The target was a Gcp-like domain-containing protein from Metamycoplasma.

Target sequence: MNLFIETCLDDLYLILFKNNGKIVSKIKLNDITKKTDIFFENLNYVLNEAEIQINEVKKIYVTKGPGSFNGSRIGFLFARTIAQISDSELFTIPTYILFYVQHLLMFFPKSIINIKANKHSIYKITLSDNLKKISMELIMNENNYEKLNYDLFEKNIFTYLNFSKKVDKDNLLKEELIYLSNPQIGELKW

Starting minibinder sequence: MSEYEYSFTIIITADGNKISYYFKFDENEPDLLSESEGKDINEKFLDDLLKVFGFSEEERKEIIEELKEKVEENPNGTVSATVRRRR

Modelled complex:
Amino acid sequence: MNLFIETCLDDLYLILFKNNGKIVSKIKLNDITKKTDIFFENLNYVLNEAEIQINEVKKIYVTKGPGSFNGSRIGFLFARTIAQISDSELFTIPTYILFYVQHLLMFFPKSIINIKANKHSIYKITLSDNLKKISMELIMNENNYEKLNYDLFEKNIFTYLNFSKKVDKDNLLKEELIYLSNPQIGELKW
Amino acid sequence: MSEYEYSFTIIITADGNKISYYFKFDENEPDLLSESEGKDINEKFLDDLLKVFGFSEEERKEIIEELKEKVEENPNGTVSATVRRRR
Repeated sequence: MNLFIETCLDDLYLILFKNNGKIVSKIKLNDITKKTDIFFENLNYVLNEAEIQINEVKKIYVTKGPGSFNGSRIGFLFARTIAQISDSELFTIPTYILFYVQHLLMFFPKSIINIKANKHSIYKITLSDNLKKISMELIMNENNYEKLNYDLFEKNIFTYLNFSKKVDKDNLLKEELIYLSNPQIGELKW
Repeated sequence: MSEYEYSFTIIITADGNKISYYFKFDENEPDLLSESEGKDINEKFLDDLLKVFGFSEEERKEIIEELKEKVEENPNGTVSATVRRRR
């Protein structure tokens, strides 16, 4: 059983799926401001619908930002903690890689990907050829940011997630969220 | 993996207006999970958290009652509850 956690964008998205790509359980809640309040409740829902416990999830895929600060933290913290206490393998993926793959699948590759940070700000990510050079900056939010196509994602799960990074057990505490802020903001260590 | 003993610690900081909930795994630095307004702990949040980690109903009730009592005794400070487990 595999779990994908996406909490960096506008929505709360949790999906359980098999190695053959069959979706077993999912939840998508739109426009959730305080994801931390409801994350564990909705994870329990998804696990209960699949009739499994968290220790039966063998691979956990989590987005690591950039995006919503608090949303990114709850998903990432949970995924890393499960990988510390169990046999589960952790895979991380930047949010802009989801959109890079989405654009390729839709036959309109772009070098610029905009990802909502909050009500006022957007991460403008500039990609070089073959993802060799990546830059990002915060700009004003003019509602000009990417939206994940969940139907496309669900039909092509491994096309997206094959871009993820496997985090070795010895490196779990070194894995970090992606953000553009002074280190004094969000002073808690990841 | 060999069997391994580890700890979960729920840390609550209260100031009379806001309650902050931290989670500490073993010797890791504590991580801020959530905040709630007011003086009362968010029992539903704690129950949902503990349930995901596979704590029994009895264990969850005991941990939450311990935290409630500690917050009542120290309403402007930091309290915690620690549970040790095996893989």

All structures and binding effects described here were predicted by computation, and none was measured.

## Round 1: S34N

With S34N, in the binder's third strand, predicted affinity rose above that of the starting design. Ser34 had hydrogen-bonded to target Asp37. Asn34 kept that bond and also lay against target Thr36 and hydrogen-bonded to it, suggesting that the longer amide side chain spanned this polar patch better. Although binder Phe25 lost contact with target Thr81, and binder Arg87 with target Ile85, the variant became the baseline.

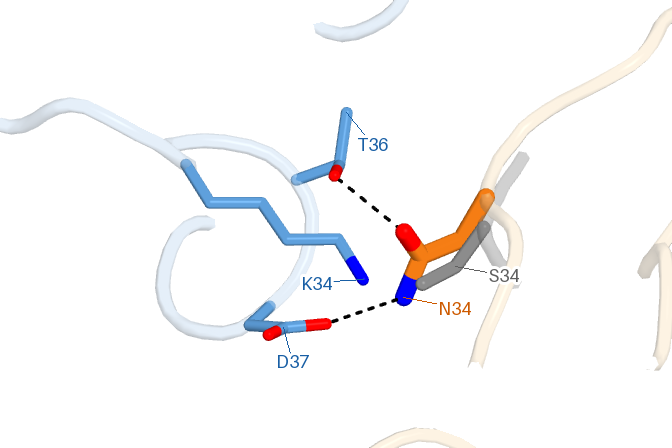
S34N beside target Lys34, Thr36 and Asp37, with the old side chain gray, the new one orange and target residues blue. In every panel, a dashed line is a polar contact in that particular model; the text counts only contacts that most of the models share.

## Round 2: Y6A/L32D

The pair Y6A/L32D sent computed binding sharply down. Ala6 still met target Ile85, though with less nonpolar surface to offer than tyrosine. Leu32's backbone hydrogen bond to target Arg73 disappeared, and Asp32 only grazed target Arg73 and Gln184. A new salt bridge from binder Asp31 to Arg73 evidently did not compensate. Either substitution could have been responsible.

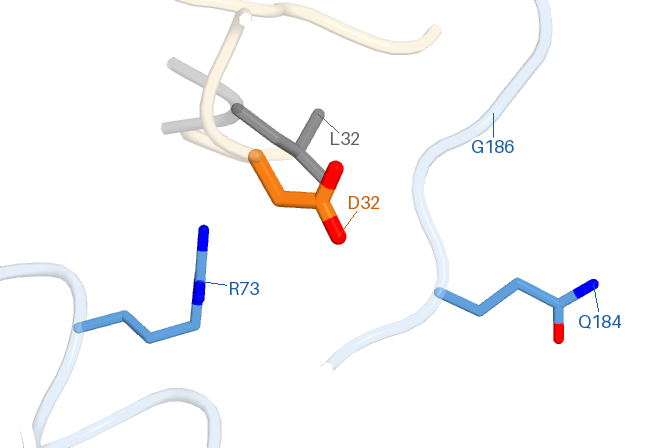
L32D with target Arg73, Gln184 and Gly186.

## Round 3: E27G/L49A

E27G/L49A outperformed the baseline in silico and was carried forward. In a binder loop, Glu27 had lacked a lasting partner, while Gly27 just brushed target Leu173. In the first helix, Ala49 met target Phe40 as leucine had, so that contact did not require a large side chain. Binder Phe25 exchanged target Gln84 for Thr81, which binder Phe23 released. These shifts did not reveal which substitution helped.

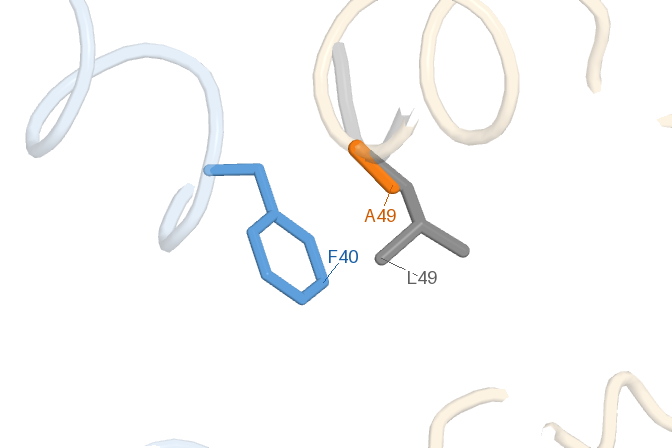
L49A beside target Phe40.

## Round 4: N42V

Predicted affinity fell with the loop substitution N42V. Asn42 had made only glancing contact with target Asp37, and valine made no persistent contact at all. A polar residue may have suited this loop better than a branched hydrocarbon, but the contacts explained little.

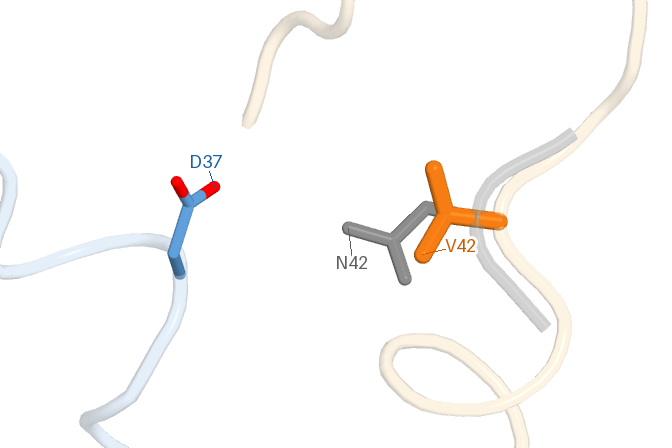
N42V near target Asp37.

## Round 5: E5K/F45L

E5K/F45L was expected to reduce affinity greatly. Phe45, in the binder's first helix, had rested against target Phe40, whereas Leu45 merely skimmed target Thr36 and Asp37. Binder Leu33 also parted from target Leu77. Because Lys5 gave up only a faint contact with target Asn55, the lost aromatic pairing was the likelier cause, though it was not tested alone.

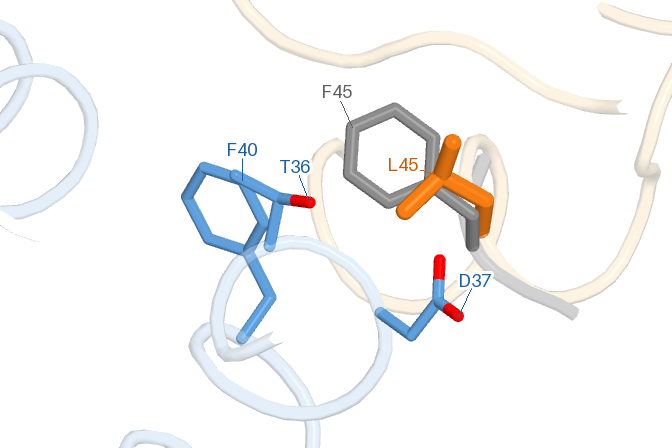
F45L with target Thr36, Asp37 and Phe40.

## Round 6: N34V/E37D/I41R

For N34V/E37D/I41R, computed binding went down steeply. Val34 still touched target Thr36 but could not reproduce asparagine's hydrogen bonds. The other positions, previously unengaged, formed salt bridges: binder Asp37 with target Lys34, and binder Arg41 with target Asp37. However, the two aspartates lay close together, the binder shifted, and its Leu33 left target Phe40 and Ile74. The new ion pairs apparently could not offset these disruptions.

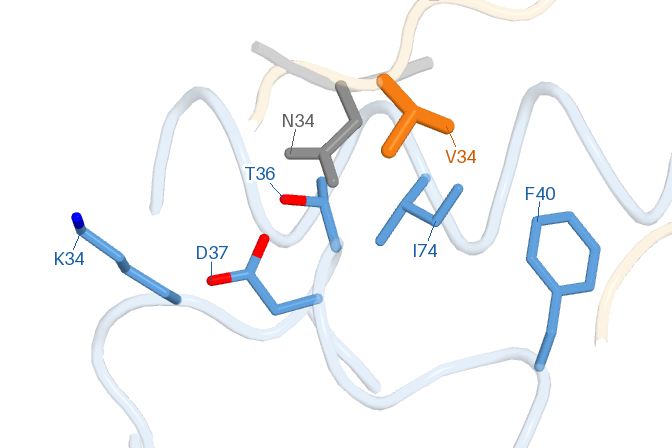
N34V with target Lys34, Thr36, Asp37, Phe40 and Ile74.

## Round 7: S36T

S36T left predicted affinity essentially unchanged and was not retained. Ser36, in the third strand, had lightly touched target Lys34, and threonine added an equally marginal approach to target Asp37. Its extra methyl group seemed to find little to engage. Binder Leu33 lost contact with target Leu77 without evident cost.

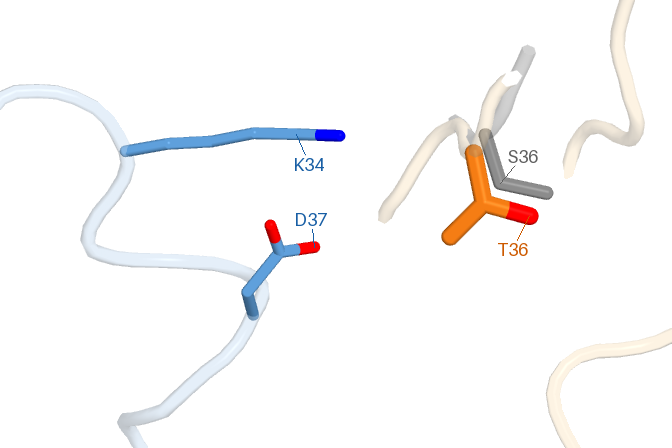
S36T near target Lys34 and Asp37.

## Round 8: D31E/A81L

Computed binding held about level with D31E/A81L, and the baseline stood. Like aspartate, Glu31 lay against target Leu77 and formed a salt bridge with target Arg80, suggesting that either length of acidic side chain served. Binder position 81 engaged the target neither before nor after.

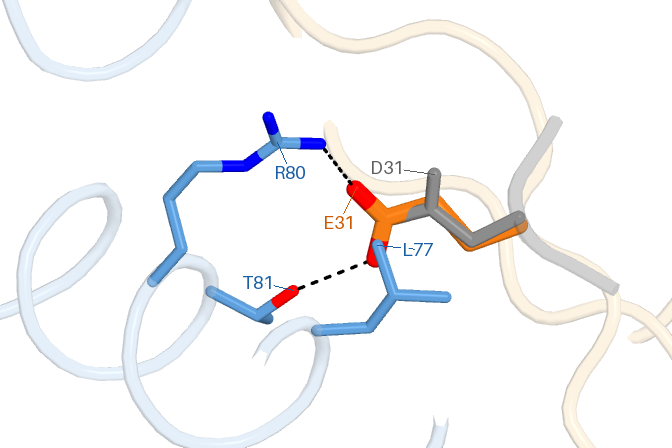
D31E with target Leu77, Arg80 and Thr81.

## Round 9: D48P

D48P, in the first helix, roughly matched the baseline in silico and was not adopted. Proline preserved the contacts with target Phe40 and Glu41 and the backbone hydrogen bond to target Asn44. It removed a negative charge beside Glu41, but binder Lys44 lost its salt bridge to that same residue, so gain and loss may have cancelled.

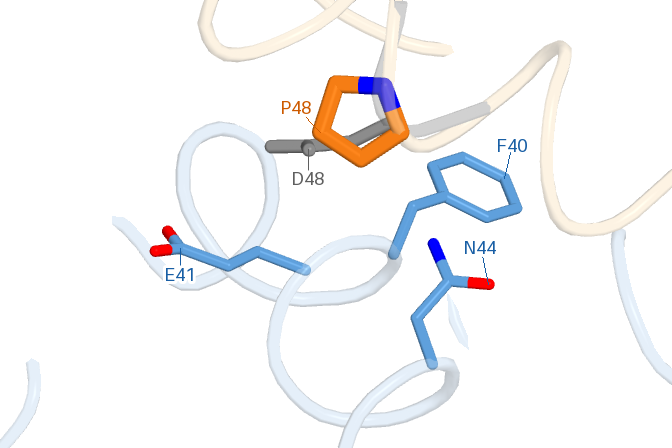
D48P beside target Phe40, Glu41 and Asn44.

## Round 10: D48H/V52E

With D48H/V52E, predicted affinity fell drastically. Neither new residue could be placed reliably, leaving only the old contacts to interpret. Asp48 had adjoined target Phe40, Glu41 and Asn44, while Val52 had nestled among target Phe40, Leu43 and Phe78. Burying a carboxylate in that nonpolar cluster would probably be costly, although histidine could also have contributed.

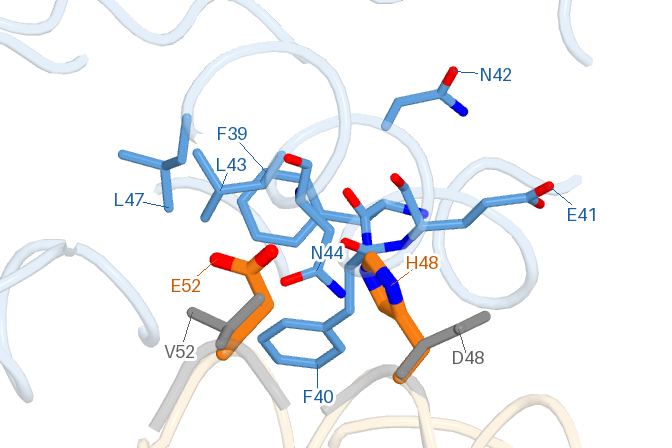
D48H/V52E laid onto the earlier design's pose, near target Phe40, Glu41, Leu43 and Asn44.

## Round 11: T13K/L33F/D48S

T13K/L33F/D48S was expected to enhance affinity and became the new baseline. Phe33 kept leucine's contacts with target Phe40, Ile74 and Leu77 and also reached Phe78, plausibly filling the hydrophobic site more completely. Binder Phe23 and Phe53 now met Phe40 too. Ser48 preserved aspartate's contacts without placing a like charge beside target Glu41, while Lys13, like threonine before it, had no stable partner. Better packing and reduced repulsion were both credible contributors, but their effects were not separated.

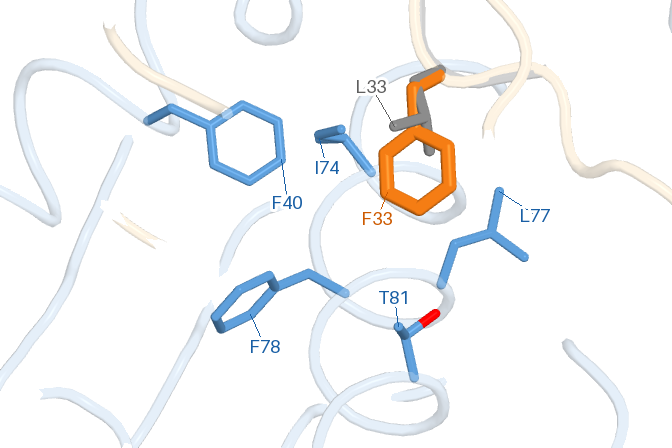
L33F among target Phe40, Ile74, Leu77, Phe78 and Thr81.

## Round 12: S48I

S48I underperformed the new baseline in silico. Isoleucine stayed against target Phe40 and Glu41 but lacked serine's backbone hydrogen bond to target Asn44, and binder Phe53 separated from target Ile85. Branching close to the backbone may have altered how the helix sat.

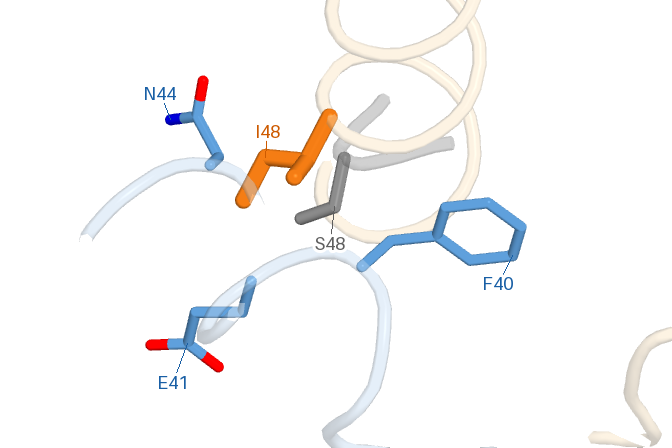
S48I with target Phe40, Glu41 and Asn44.

## Round 13: R87L

At the binder's C-terminus, R87L made little difference to computed binding and was set aside. Arginine had touched target Ile85 and hydrogen-bonded to the backbone there and at Gln84. Leucine instead lay against target Ile54, Ile82 and Ile85, and binder Tyr4 also reached Ile85. The exchange of polar for nonpolar contacts appeared about even.

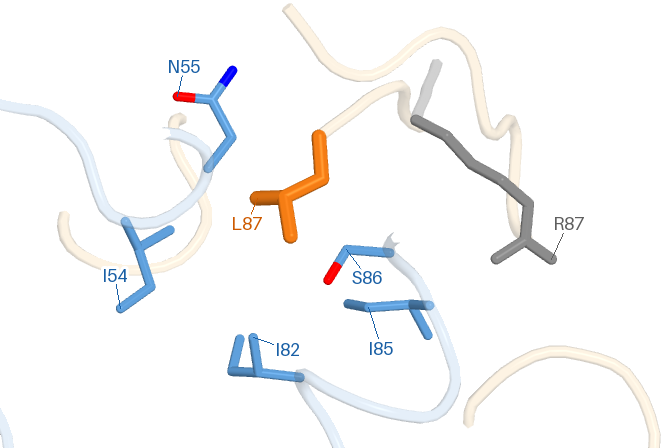
R87L with the old binder laid onto the new pose, near target Ile54, Ile82 and Ile85.

## Round 14: Y22L/F33H/N42A

Y22L/F33H/N42A brought a large fall in predicted affinity, and the placement of the new residues was uncertain. Phe33 had occupied the target's hydrophobic site, where the more polar histidine was probably a poor substitute. Tyr22 had not engaged the target but might have supported the fold. Asn42 had only grazed target Asp37, yet replacing it had already been unfavorable in round 4, so no single substitution could be blamed.

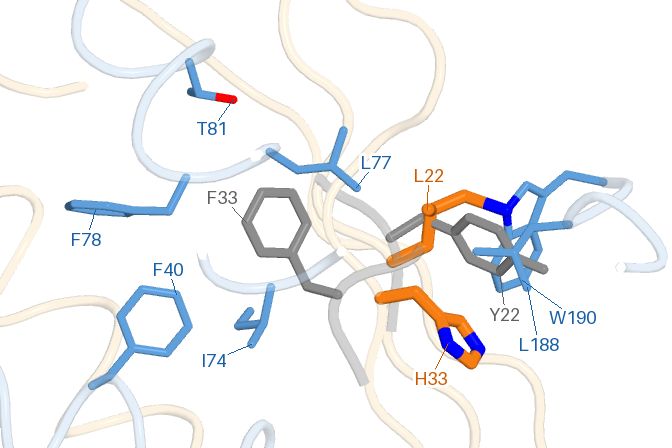
F33H and Y22L with target Phe40, Ile74, Leu77, Phe78, Leu188 and Trp190.

## Round 15: M1L/S48F

M1L/S48F performed much like the baseline in silico and did not replace it. Leu1 lost methionine's faint contact with target Gln84. Phe48 spread across target Phe40, Glu41 and Asn44 without serine's backbone hydrogen bond. Neither bulk nor loss of that bond therefore seemed sufficient to explain isoleucine's result in round 12.

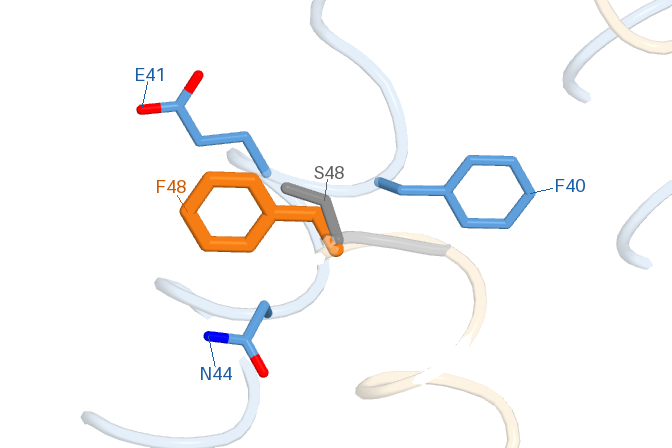
S48F beside target Phe40, Glu41 and Asn44.

## Round 16: S48I/K51A

Computed binding went far down with S48I/K51A. Ile48 touched target Phe40, Glu41 and Asn44, but its backbone hydrogen bond was again absent, as was the contact between binder Phe53 and target Ile85. Lys51 had leaned on Asn44, which alanine no longer reached. The decline exceeded that for S48I alone, suggesting that the long lysine side chain mattered, at least in this setting.

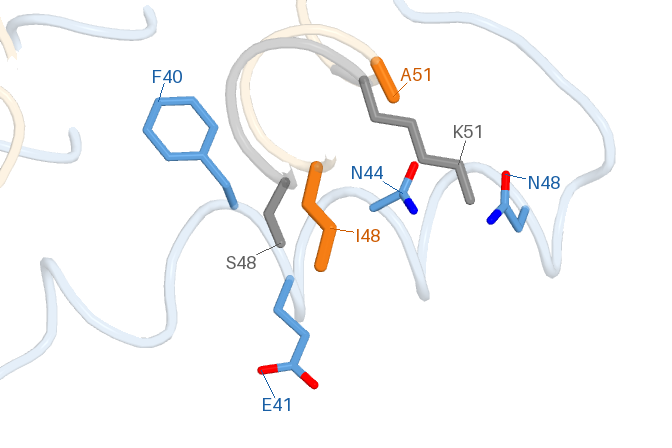
S48I/K51A with target Phe40, Glu41, Asn44 and Asn48.

## Round 17: Y6S/N34D/A49I

Y6S/N34D/A49I underperformed in silico by a wide margin. Asp34 kept the hydrogen bond to target Thr36 but lost the one to target Asp37, which it probably repelled. Ser6 scarcely reached target Ile85, where tyrosine had rested. Ile49 met target Phe40 as alanine had, while binder Phe23 lost that contact, possibly through crowding. Any of these changes could have contributed.

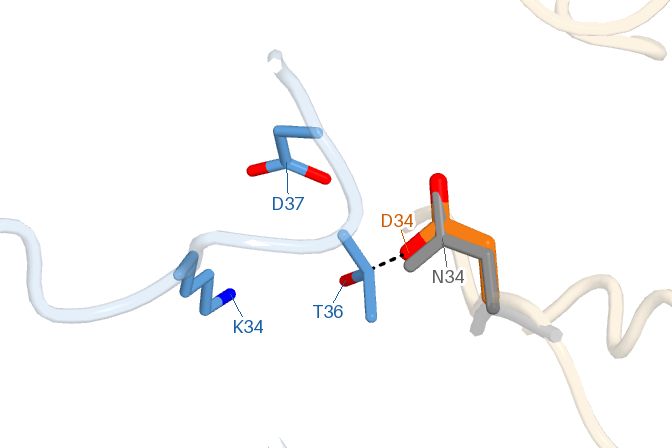
N34D beside target Lys34, Thr36 and Asp37.

## The final design

The best design was the baseline from round 11, carrying T13K/E27G/L33F/S34N/D48S/L49A. It far outperformed the starting minibinder in silico, and its interface was predicted with confidence.

Final sequence: MSEYEYSFTIIIKADGNKISYYFKFDGNEPDLFNESEGKDINEKFLDSALKVFGFSEEERKEIIEELKEKVEENPNGTVSATVRRRR

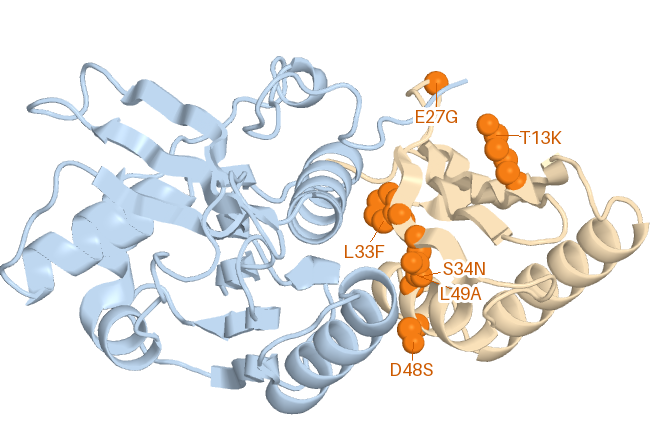
The final complex, with the target pale blue, the binder pale orange and side chains that differ from the start as orange spheres.

## What the predictions favored

The predictions favored nonpolar coverage of the target surface formed by Phe40, Ile74, Leu77 and Phe78, extending to Thr81, Ile82 and Ile85. Binder Phe33, Phe45, Val52 and Phe53 carried this interface, supported by Tyr6, Phe23 and Phe25, while alanine sufficed at position 49. At the polar margins, the favored binder offered a neutral amide at 34 for target Thr36 and Asp37, an acid at 31 for target Arg80, and lysine at 51 against target Asn44. Position 48 accepted serine, proline or phenylalanine, and position 87 arginine or leucine.

The predictions argued directly against isoleucine at binder position 48 and valine at 42. Combined substitutions also cautioned, less conclusively, against polar or charged residues at 33 and 52, aspartate at 32, valine or aspartate at 34, and removal of the aromatic rings at 6 and 45.